# Minibinder replacements against a bacterial plasmid stabilization protein

The surface this binder covers is a largely helical face of a bacterial plasmid stabilization protein, bordered by the target's N-terminal strand. It mixes aromatic and aliphatic side chains with charged and polar ones.

Target sequence: MNIEFTKRFRKEFHQLANIGNLAVLVNNAIENILTAKTVSEIKNLKKMTGYKDYYRIRVGSYRIGVKIVNSTVIFSVFDHRKDIYKRFP

The binder is an 81-residue helical miniprotein, and the model cannot place it reliably on the target at the outset.

Starting sequence: QEEYDEDGRYRPAPGSIVGKIQAKFRAELRKVKKKNSSEGRASLLQDMLSQLGQIDEDSLSDAEANAIIIMLTRIALAALQ

Computed backbone of the complex, before any changes:
Amino acid sequence: MNIEFTKRFRKEFHQLANIGNLAVLVNNAIENILTAKTVSEIKNLKKMTGYKDYYRIRVGSYRIGVKIVNSTVIFSVFDHRKDIYKRFP
Amino acid sequence: QEEYDEDGRYRPAPGSIVGKIQAKFRAELRKVKKKNSSEGRASLLQDMLSQLGQIDEDSLSDAEANAIIIMLTRIALAALQ
């Protein structure tokens, strides 16, 4: 599937990229999506209850908030698991 | 002209900032794999993460910024194998 990143996600990722293995975990999620042909092939993905096309991906204690439309996964936010619901969607 | 490789991934122009970063880290990956040391692989990954943290996103197009993340991701994963 295709990937796009919002400016918000890129800024948050640059701020957090140096935390432990976090960048490696995000890189693994990116490669999984690039090789996946359907949404069901994406690992650690959970649909956000009450929102159409919005999901989150678990990466350690952090979450990537994504919107999935057609064959494109749009990385929208990157935040700690306890904080992601404050800003996404 | 924007180009994607045979895997559908962004292939940057050779003289661009994305192309220079790719050439740098692909060369380092070749050296690290030839030496085949755990310390060399860890050092390469740390250098790539430092490059990501220092990129001025406002100087790049959205296509360039997206391509850098995806490109460095693939090099990082290749270094771990």
């Amino acid at each position: 599937m295709n990937i796009e990143f919002t400016k918000r996600f890129r800024k948050e990722f640059h701020q957090l990229a140096n935390i432990g293995n976090l960048a490696v975990l995000v890189n693994n999620a990116i490669e999984n999506i690039l090789t996946a042909k359907t949404v069901s092939e994406i690992k650690n993905l959970k649909k956000m209850t009450g929102y159409k096309d919005y999901y989150r991906i678990r990466v350690g204690s952090y979450r990537i908030g994504v919107k999935i439309v057609n064959s494109t996964v749009i990385f929208s936010v990157f935040d700690h698991r306890k904080d992601i619901y404050k800003r996404f969607p | 002209q924007e180009e994607y490789d045979e895997d559908g991934r962004y292939r940057p122009a050779p003289g661009s900032i994305v192309g220079k970063i790719q050439a740098k880290f692909r060369a380092e990956l070749r050296k690290v794999k030839k030496k085949n040391s755990s310390e060399g692989r860890a050092s390469l990954l740390q250098d790539m993460l430092s490059q990501l943290g220092q990129i001025d996103e406002d100087s790049l197009s959205d296509a360039e910024a997206n391509a850098i993340i995806i490109m460095l991701t693939r090099i990082a994963l290749a270094a771990l194998q």

All structures and binding changes here are computational predictions, not experimental observations. Each trial applies one or more replacements to the running best and is compared with it.

## Trial 1: I69E and L80V

With I69E and L80V, both in the binder's third helix, the design is inferior by the score. Neither version docks convincingly, so contacts cannot explain why. Both replacements remove hydrophobic surface and one adds a charge, but their effects cannot be separated.

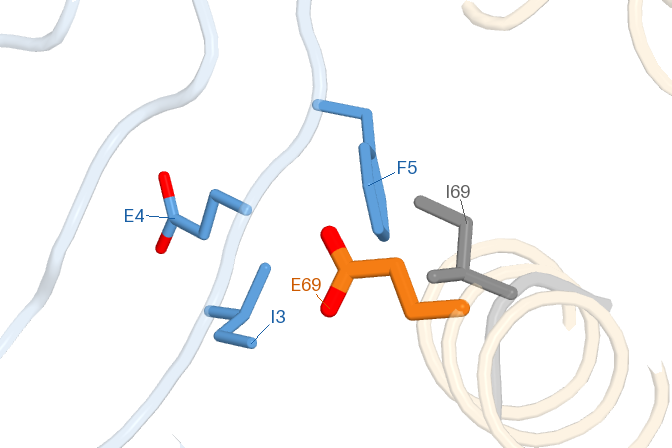
I69E near target I3, E4 and F5, with the old binder laid onto the new pose, the old side chain gray, the new one orange and target residues blue. The close-ups each come from a single predicted structure, whose polar contacts are dashed; the text counts only contacts that most of the models share.

## Trial 2: A13P and S38A

A13P, in a binder loop, and S38A, in the second helix, leave predicted affinity about where it was. Neither new side chain keeps in contact with the target, which fits the lack of effect. The starting design remains the running best.

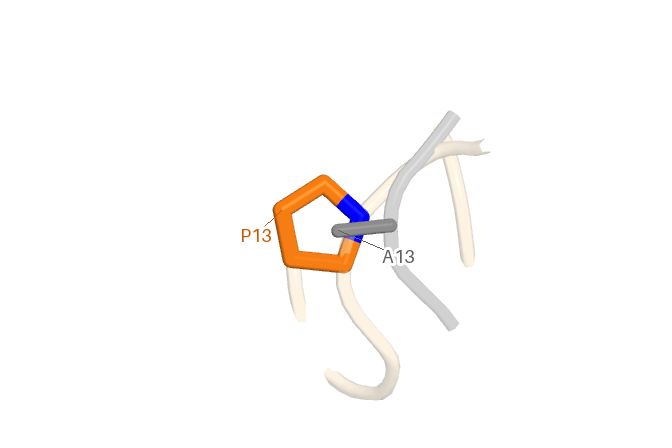
A13P, with no target residue close enough to draw.

## Trial 3: R9Q

The loop replacement R9Q is expected neither to help nor to hurt. It exchanges a positive charge for a neutral amide, but the binder's placement is uncertain both before and after. That says little about what this position could do in a settled complex.

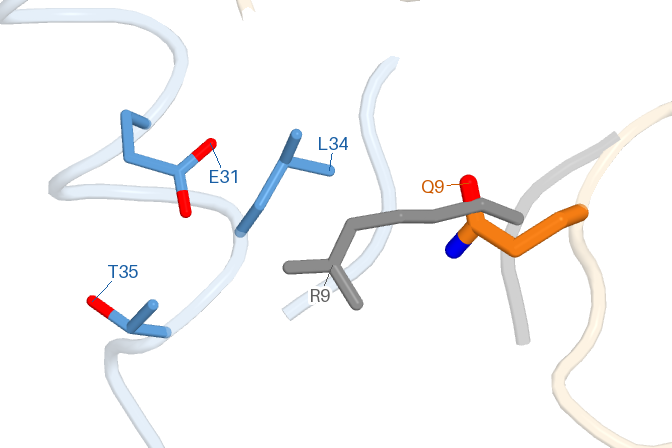
R9Q with target E31, L34 and T35.

## Trial 4: A76D

Predicted affinity decreases with A76D in the third helix. There is again no reliable binding mode to inspect. Aspartate favors helices less than alanine and is costly to bury, so either property could be responsible.

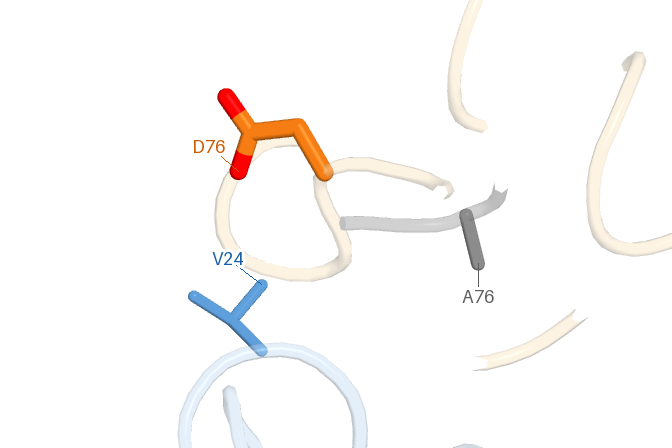
A76D near target V24, with the old binder laid onto the new pose.

## Trial 5: L77N

L77N, also in the third helix, is superior by the score and becomes the running best. Where the leucine version has no dependable placement, the binder now settles with N77 against target N27. A small amide plausibly suits this polar neighbor better than a bulky hydrocarbon, although the modelled contact is simple packing with no specific hydrogen bond.

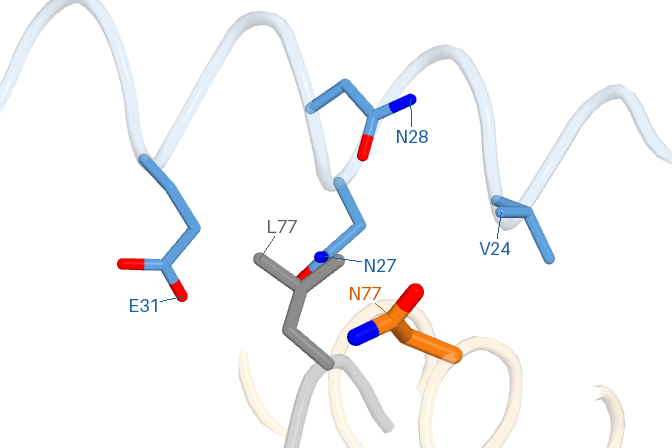
L77N with target V24, N27, N28 and E31.

## Trial 6: L49E and G53A

Together, L49E and G53A in the second helix are expected to hurt. Binder L49 rests against target A17 and N18, whereas E49 lies against target I19 and hydrogen-bonds to its backbone. G53 grazes target H14, and A53 has no lasting contact.

The changes spread further. Binder L45 picks up target G20, and binder L52 and E57 meet target H14. Meanwhile, binder L72, T73 and A76 lose target F13, V26 and A23, respectively. The new contacts apparently do not repay the loss of hydrophobic packing along the third helix, and the pair is dropped.

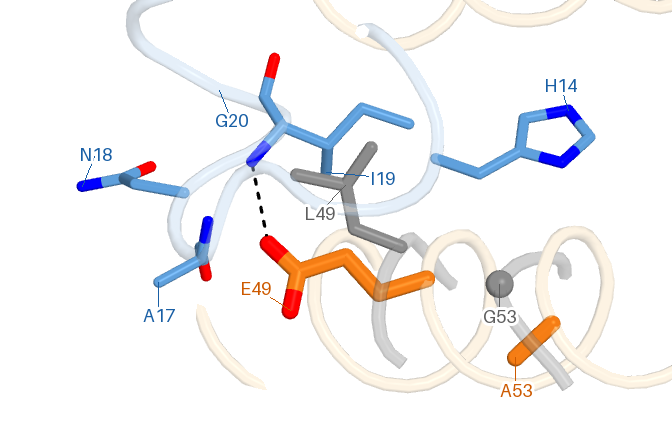
L49E and G53A with target H14, A17, N18, I19 and G20.

## Trial 7: N66D and L72I

Predicted affinity increases when N66D and L72I enter the third helix, and both carry forward. Binder N66 sits against target F5 and hydrogen-bonds to target R10. D66 keeps the F5 contact and forms a salt bridge with R10, adding a complementary charge in nearly the same shape. Binder I72 leans on target F13 just as L72 does. The salt bridge is the more obvious explanation, but neither replacement is tested alone.

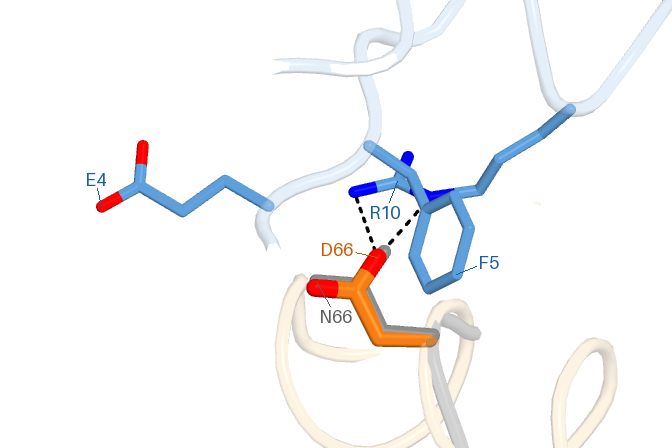
N66D with target E4, F5 and R10.

## Trial 8: D66E

D66E is far inferior by the score. Aspartate contacts target F5 and pairs with target R10, while the glutamate variant cannot be positioned with confidence at all. The charge is the same, so the extra methylene is the likely problem. Both asparagine and aspartate fit here, suggesting that the site needs a short side chain. D66 stays.

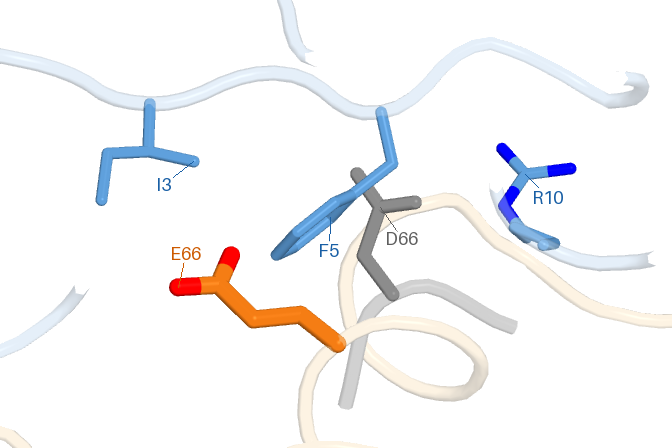
D66E with target I3, F5 and R10, the variant laid onto the earlier design's pose.

## Trial 9: I69V and T73A

The third-helix pair I69V and T73A is expected to help, giving a new running best. Binder I69 contacts target F5, R10, F13 and H14, and valine keeps all but H14. Binder T73 contacts target F13, V26, N27 and I30, while alanine retains only N27.

The contact losses do not themselves explain a gain. Smaller side chains may let the helix seat more comfortably, and alanine favors helices more than threonine does, but the credit belongs to the pair.

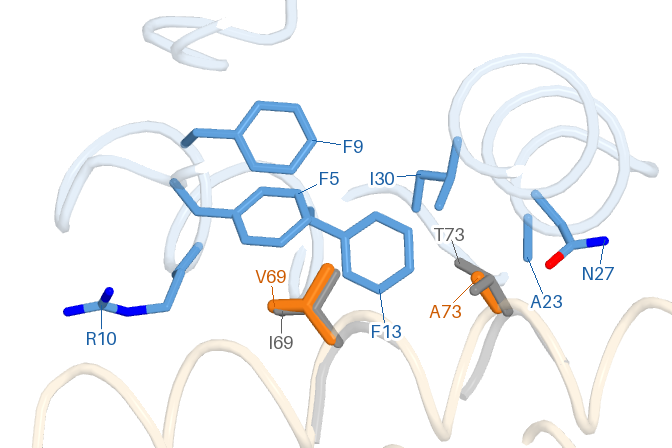
I69V and T73A with target F5, F9, R10, F13, A23, N27 and I30.

## Trial 10: S59T

S59T makes no appreciable difference to predicted affinity. Neither serine nor threonine at this binder loop position holds on to the target, so the added methyl group has no evident role. The running best keeps serine.

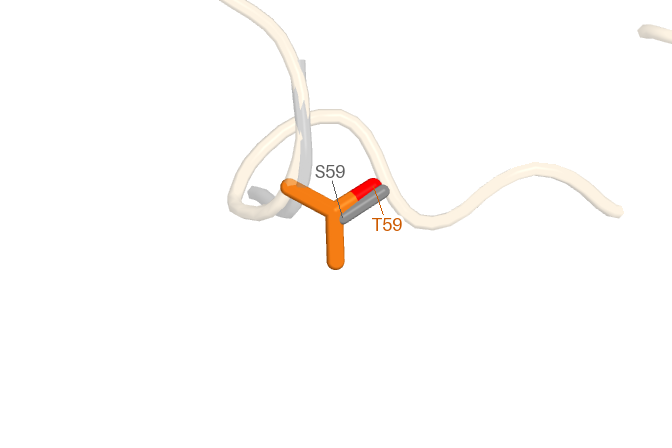
S59T, with no target residue near enough to show.

## Trial 11: L44I

The second-helix replacement L44I is inferior by the score. Neither side chain engages the target consistently, but binder L49 loses target A17 and N18, while binder E57 gains a hydrogen bond to target H14. Beta-branched isoleucine may alter the binder's internal packing enough to shift this helix. As in trial 6, losing the L49 contacts accompanies a poorer prediction. L44 is retained.

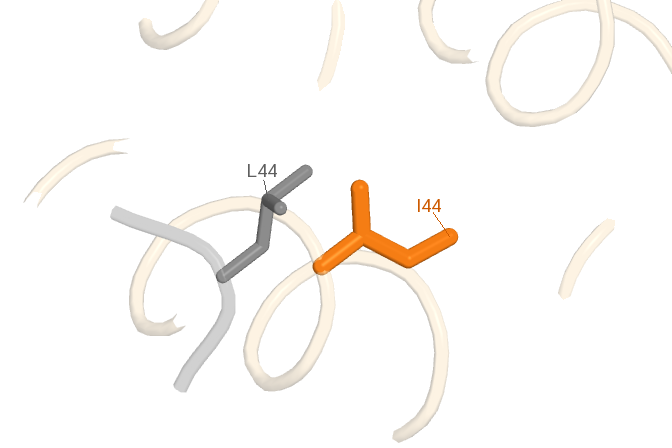
L44I, with no target residue within drawing range.

## Trial 12: L45M and V69I

Combining L45M in the second helix with V69I in the third leaves the design about level by the score. Binder L45 brushes target A17 and N18, and methionine loses that light contact. I69 regains target H14 while keeping F5, R10 and F13.

Position 69 therefore seems to accept either branched hydrophobic residue. This hints that T73A matters more in trial 9, although L45M could be masking an effect here. Neither replacement is kept.

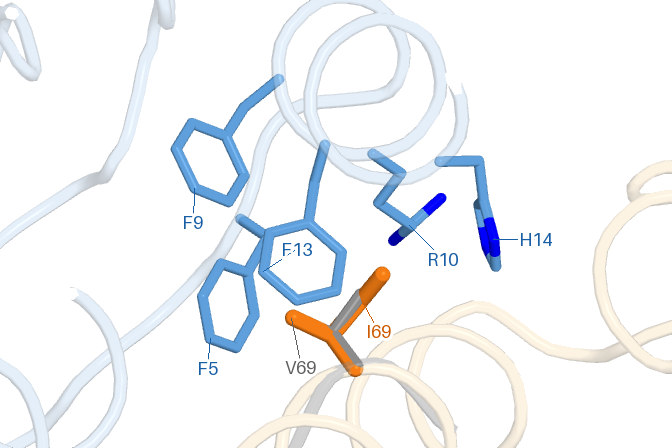
V69I with target F5, F9, R10, F13 and H14.

## Trial 13: Q46N

Shortening a second-helix amide with Q46N increases predicted affinity, and this becomes the running best. Both side chains only skim target N18, so the local contact explains little. Elsewhere, the backbone of binder R74 gains a hydrogen bond to target N27. The benefit may come indirectly, from a small adjustment in how the binder sits.

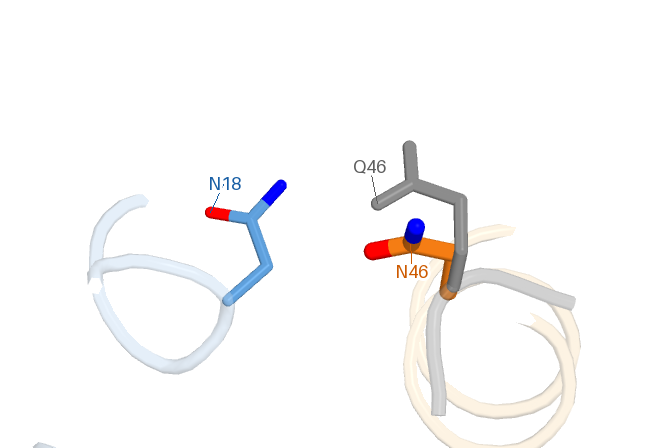
Q46N with target N18.

## Trial 14: D7N

Predicted affinity is essentially unchanged by D7N. This binder loop position makes no persistent contact with the target as either acid or amide, so its charge appears to matter little. D7 remains in the running best.

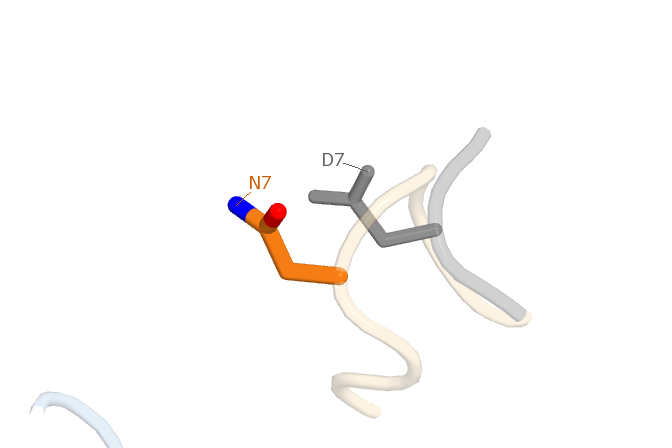
D7N, with no target residue close enough to appear.

## Trial 15: D7N and R74S

Pairing D7N with the third-helix replacement R74S is expected to hurt. Position 7 of the binder again stays clear of the target. Binder R74 makes a salt bridge with target E31 and a backbone hydrogen bond to target N27, while S74 manages only a glancing contact with N27.

Since D7N alone is neutral, R74S is the likely cause. Serine has neither the reach nor the charge to pair with E31, and the variant is set aside.

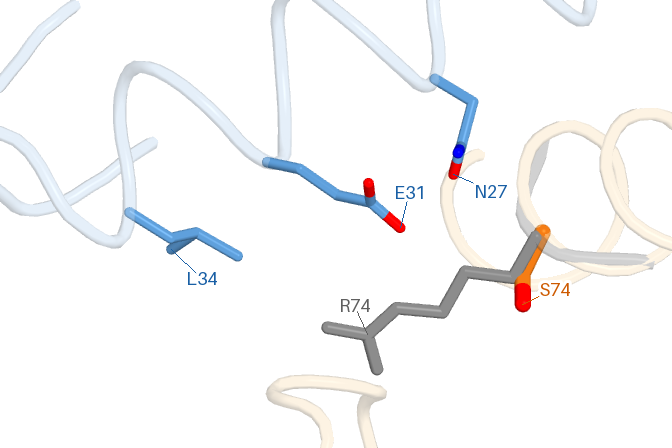
R74S with target N27, E31 and L34.

## Trial 16: L29F

With L29F in the first helix, predicted affinity decreases sharply. Neither residue maintains a contact with the target. Binder A76 gains target A23, but the backbone hydrogen bond from binder R74 to target N27 disappears.

Those shifts hardly account for so large a drop. One possibility is that the aromatic ring crowds the binder's own core and disturbs the helices that meet the target. L29 stays.

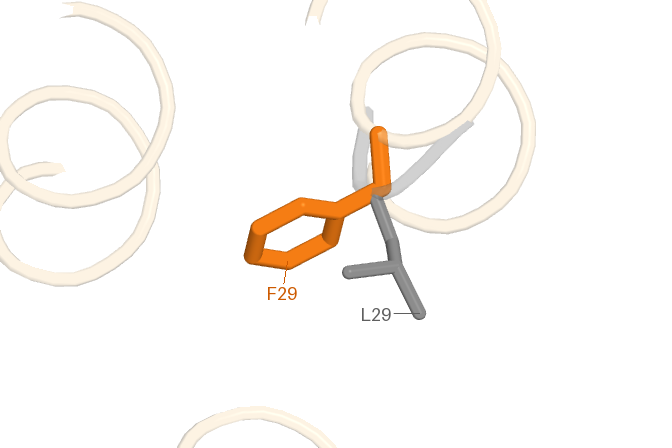
L29F, with no target residue near enough to draw.

## Trial 17: R9Q

On the present running best, R9Q is inferior by the score. Binder R9 lightly contacts target M1, N2 and L34, whereas glutamine holds none of them steadily. The backbone hydrogen bond between binder R74 and target N27 is also lost.

The long arginine may help steady the edge of the interface. That would fit the neutral result in trial 3, where there is no settled binding mode to support. R9 is kept.

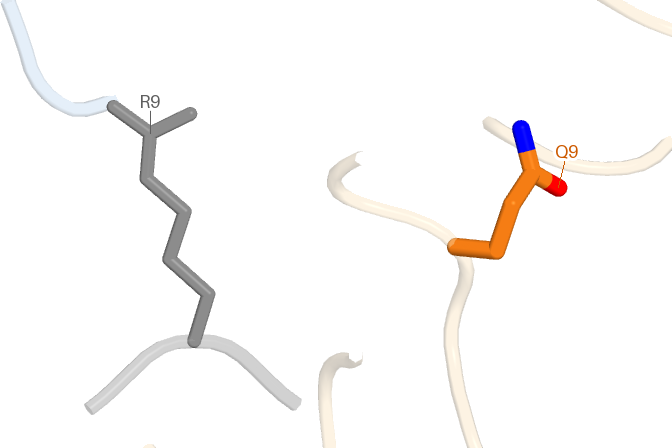
R9Q, with the old binder laid onto the new pose and no target residue close enough to show.

## Trial 18: R9Q and R74S

R9Q and R74S together are expected to hurt considerably. Binder Q9 retains just a faint contact with target L34, losing M1 and N2. Binder S74 gives up the salt bridge to target E31 and the backbone hydrogen bond to target N27, which it now only brushes. The drop exceeds that seen with either replacement in trials 15 and 17, suggesting that the two losses accumulate.

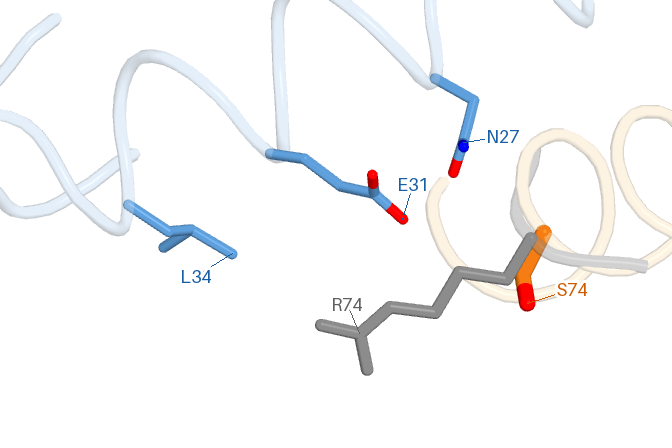
R74S with target N27, E31 and L34.

## The overall best and what the target wants

The overall best is the design from trial 13, carrying Q46N, N66D, I69V, L72I, T73A and L77N. It is far superior to the start by the score, and its interface is modelled with confidence.

Final sequence: QEEYDEDGRYRPAPGSIVGKIQAKFRAELRKVKKKNSSEGRASLLNDMLSQLGQIDEDSLSDAEADAIVIMIARIANAALQ

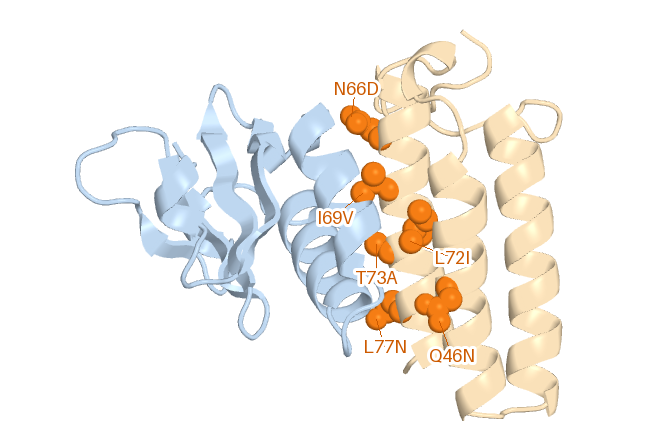
The whole final complex, with the target pale blue, the binder pale orange and the side chains that differ from the start as orange spheres.

The predictions favor a helix that lays hydrophobic side chains across target F5 and F13. Binder V69 meets both, I70 meets F5, and I72 meets F13, with isoleucine apparently acceptable at 69 too. Binder L49 adds packing against target A17 and N18, and binder L80 against target V24.

Complementary charges flank that patch. Binder E57, D62 and D66 form salt bridges with target R10, which binder A65 also rests against, and binder D58 pairs with target K7. Of these acidic positions, only 66 is varied, and it favors a short side chain. Farther along, target E31 favors a long, positive partner at binder position 74. Around target N27, the preferred design uses small A73, polar N77 and the backbone of R74.

The predictions argue against lengthening binder D66, removing the arginines at 9 or 74, or placing aspartate at 76. Acids at 49 and 69 are also suspect, though each is tried only alongside another replacement. Binder L29 and L44 are best left alone as well, since replacing them lowers predicted affinity even without direct contact with the target.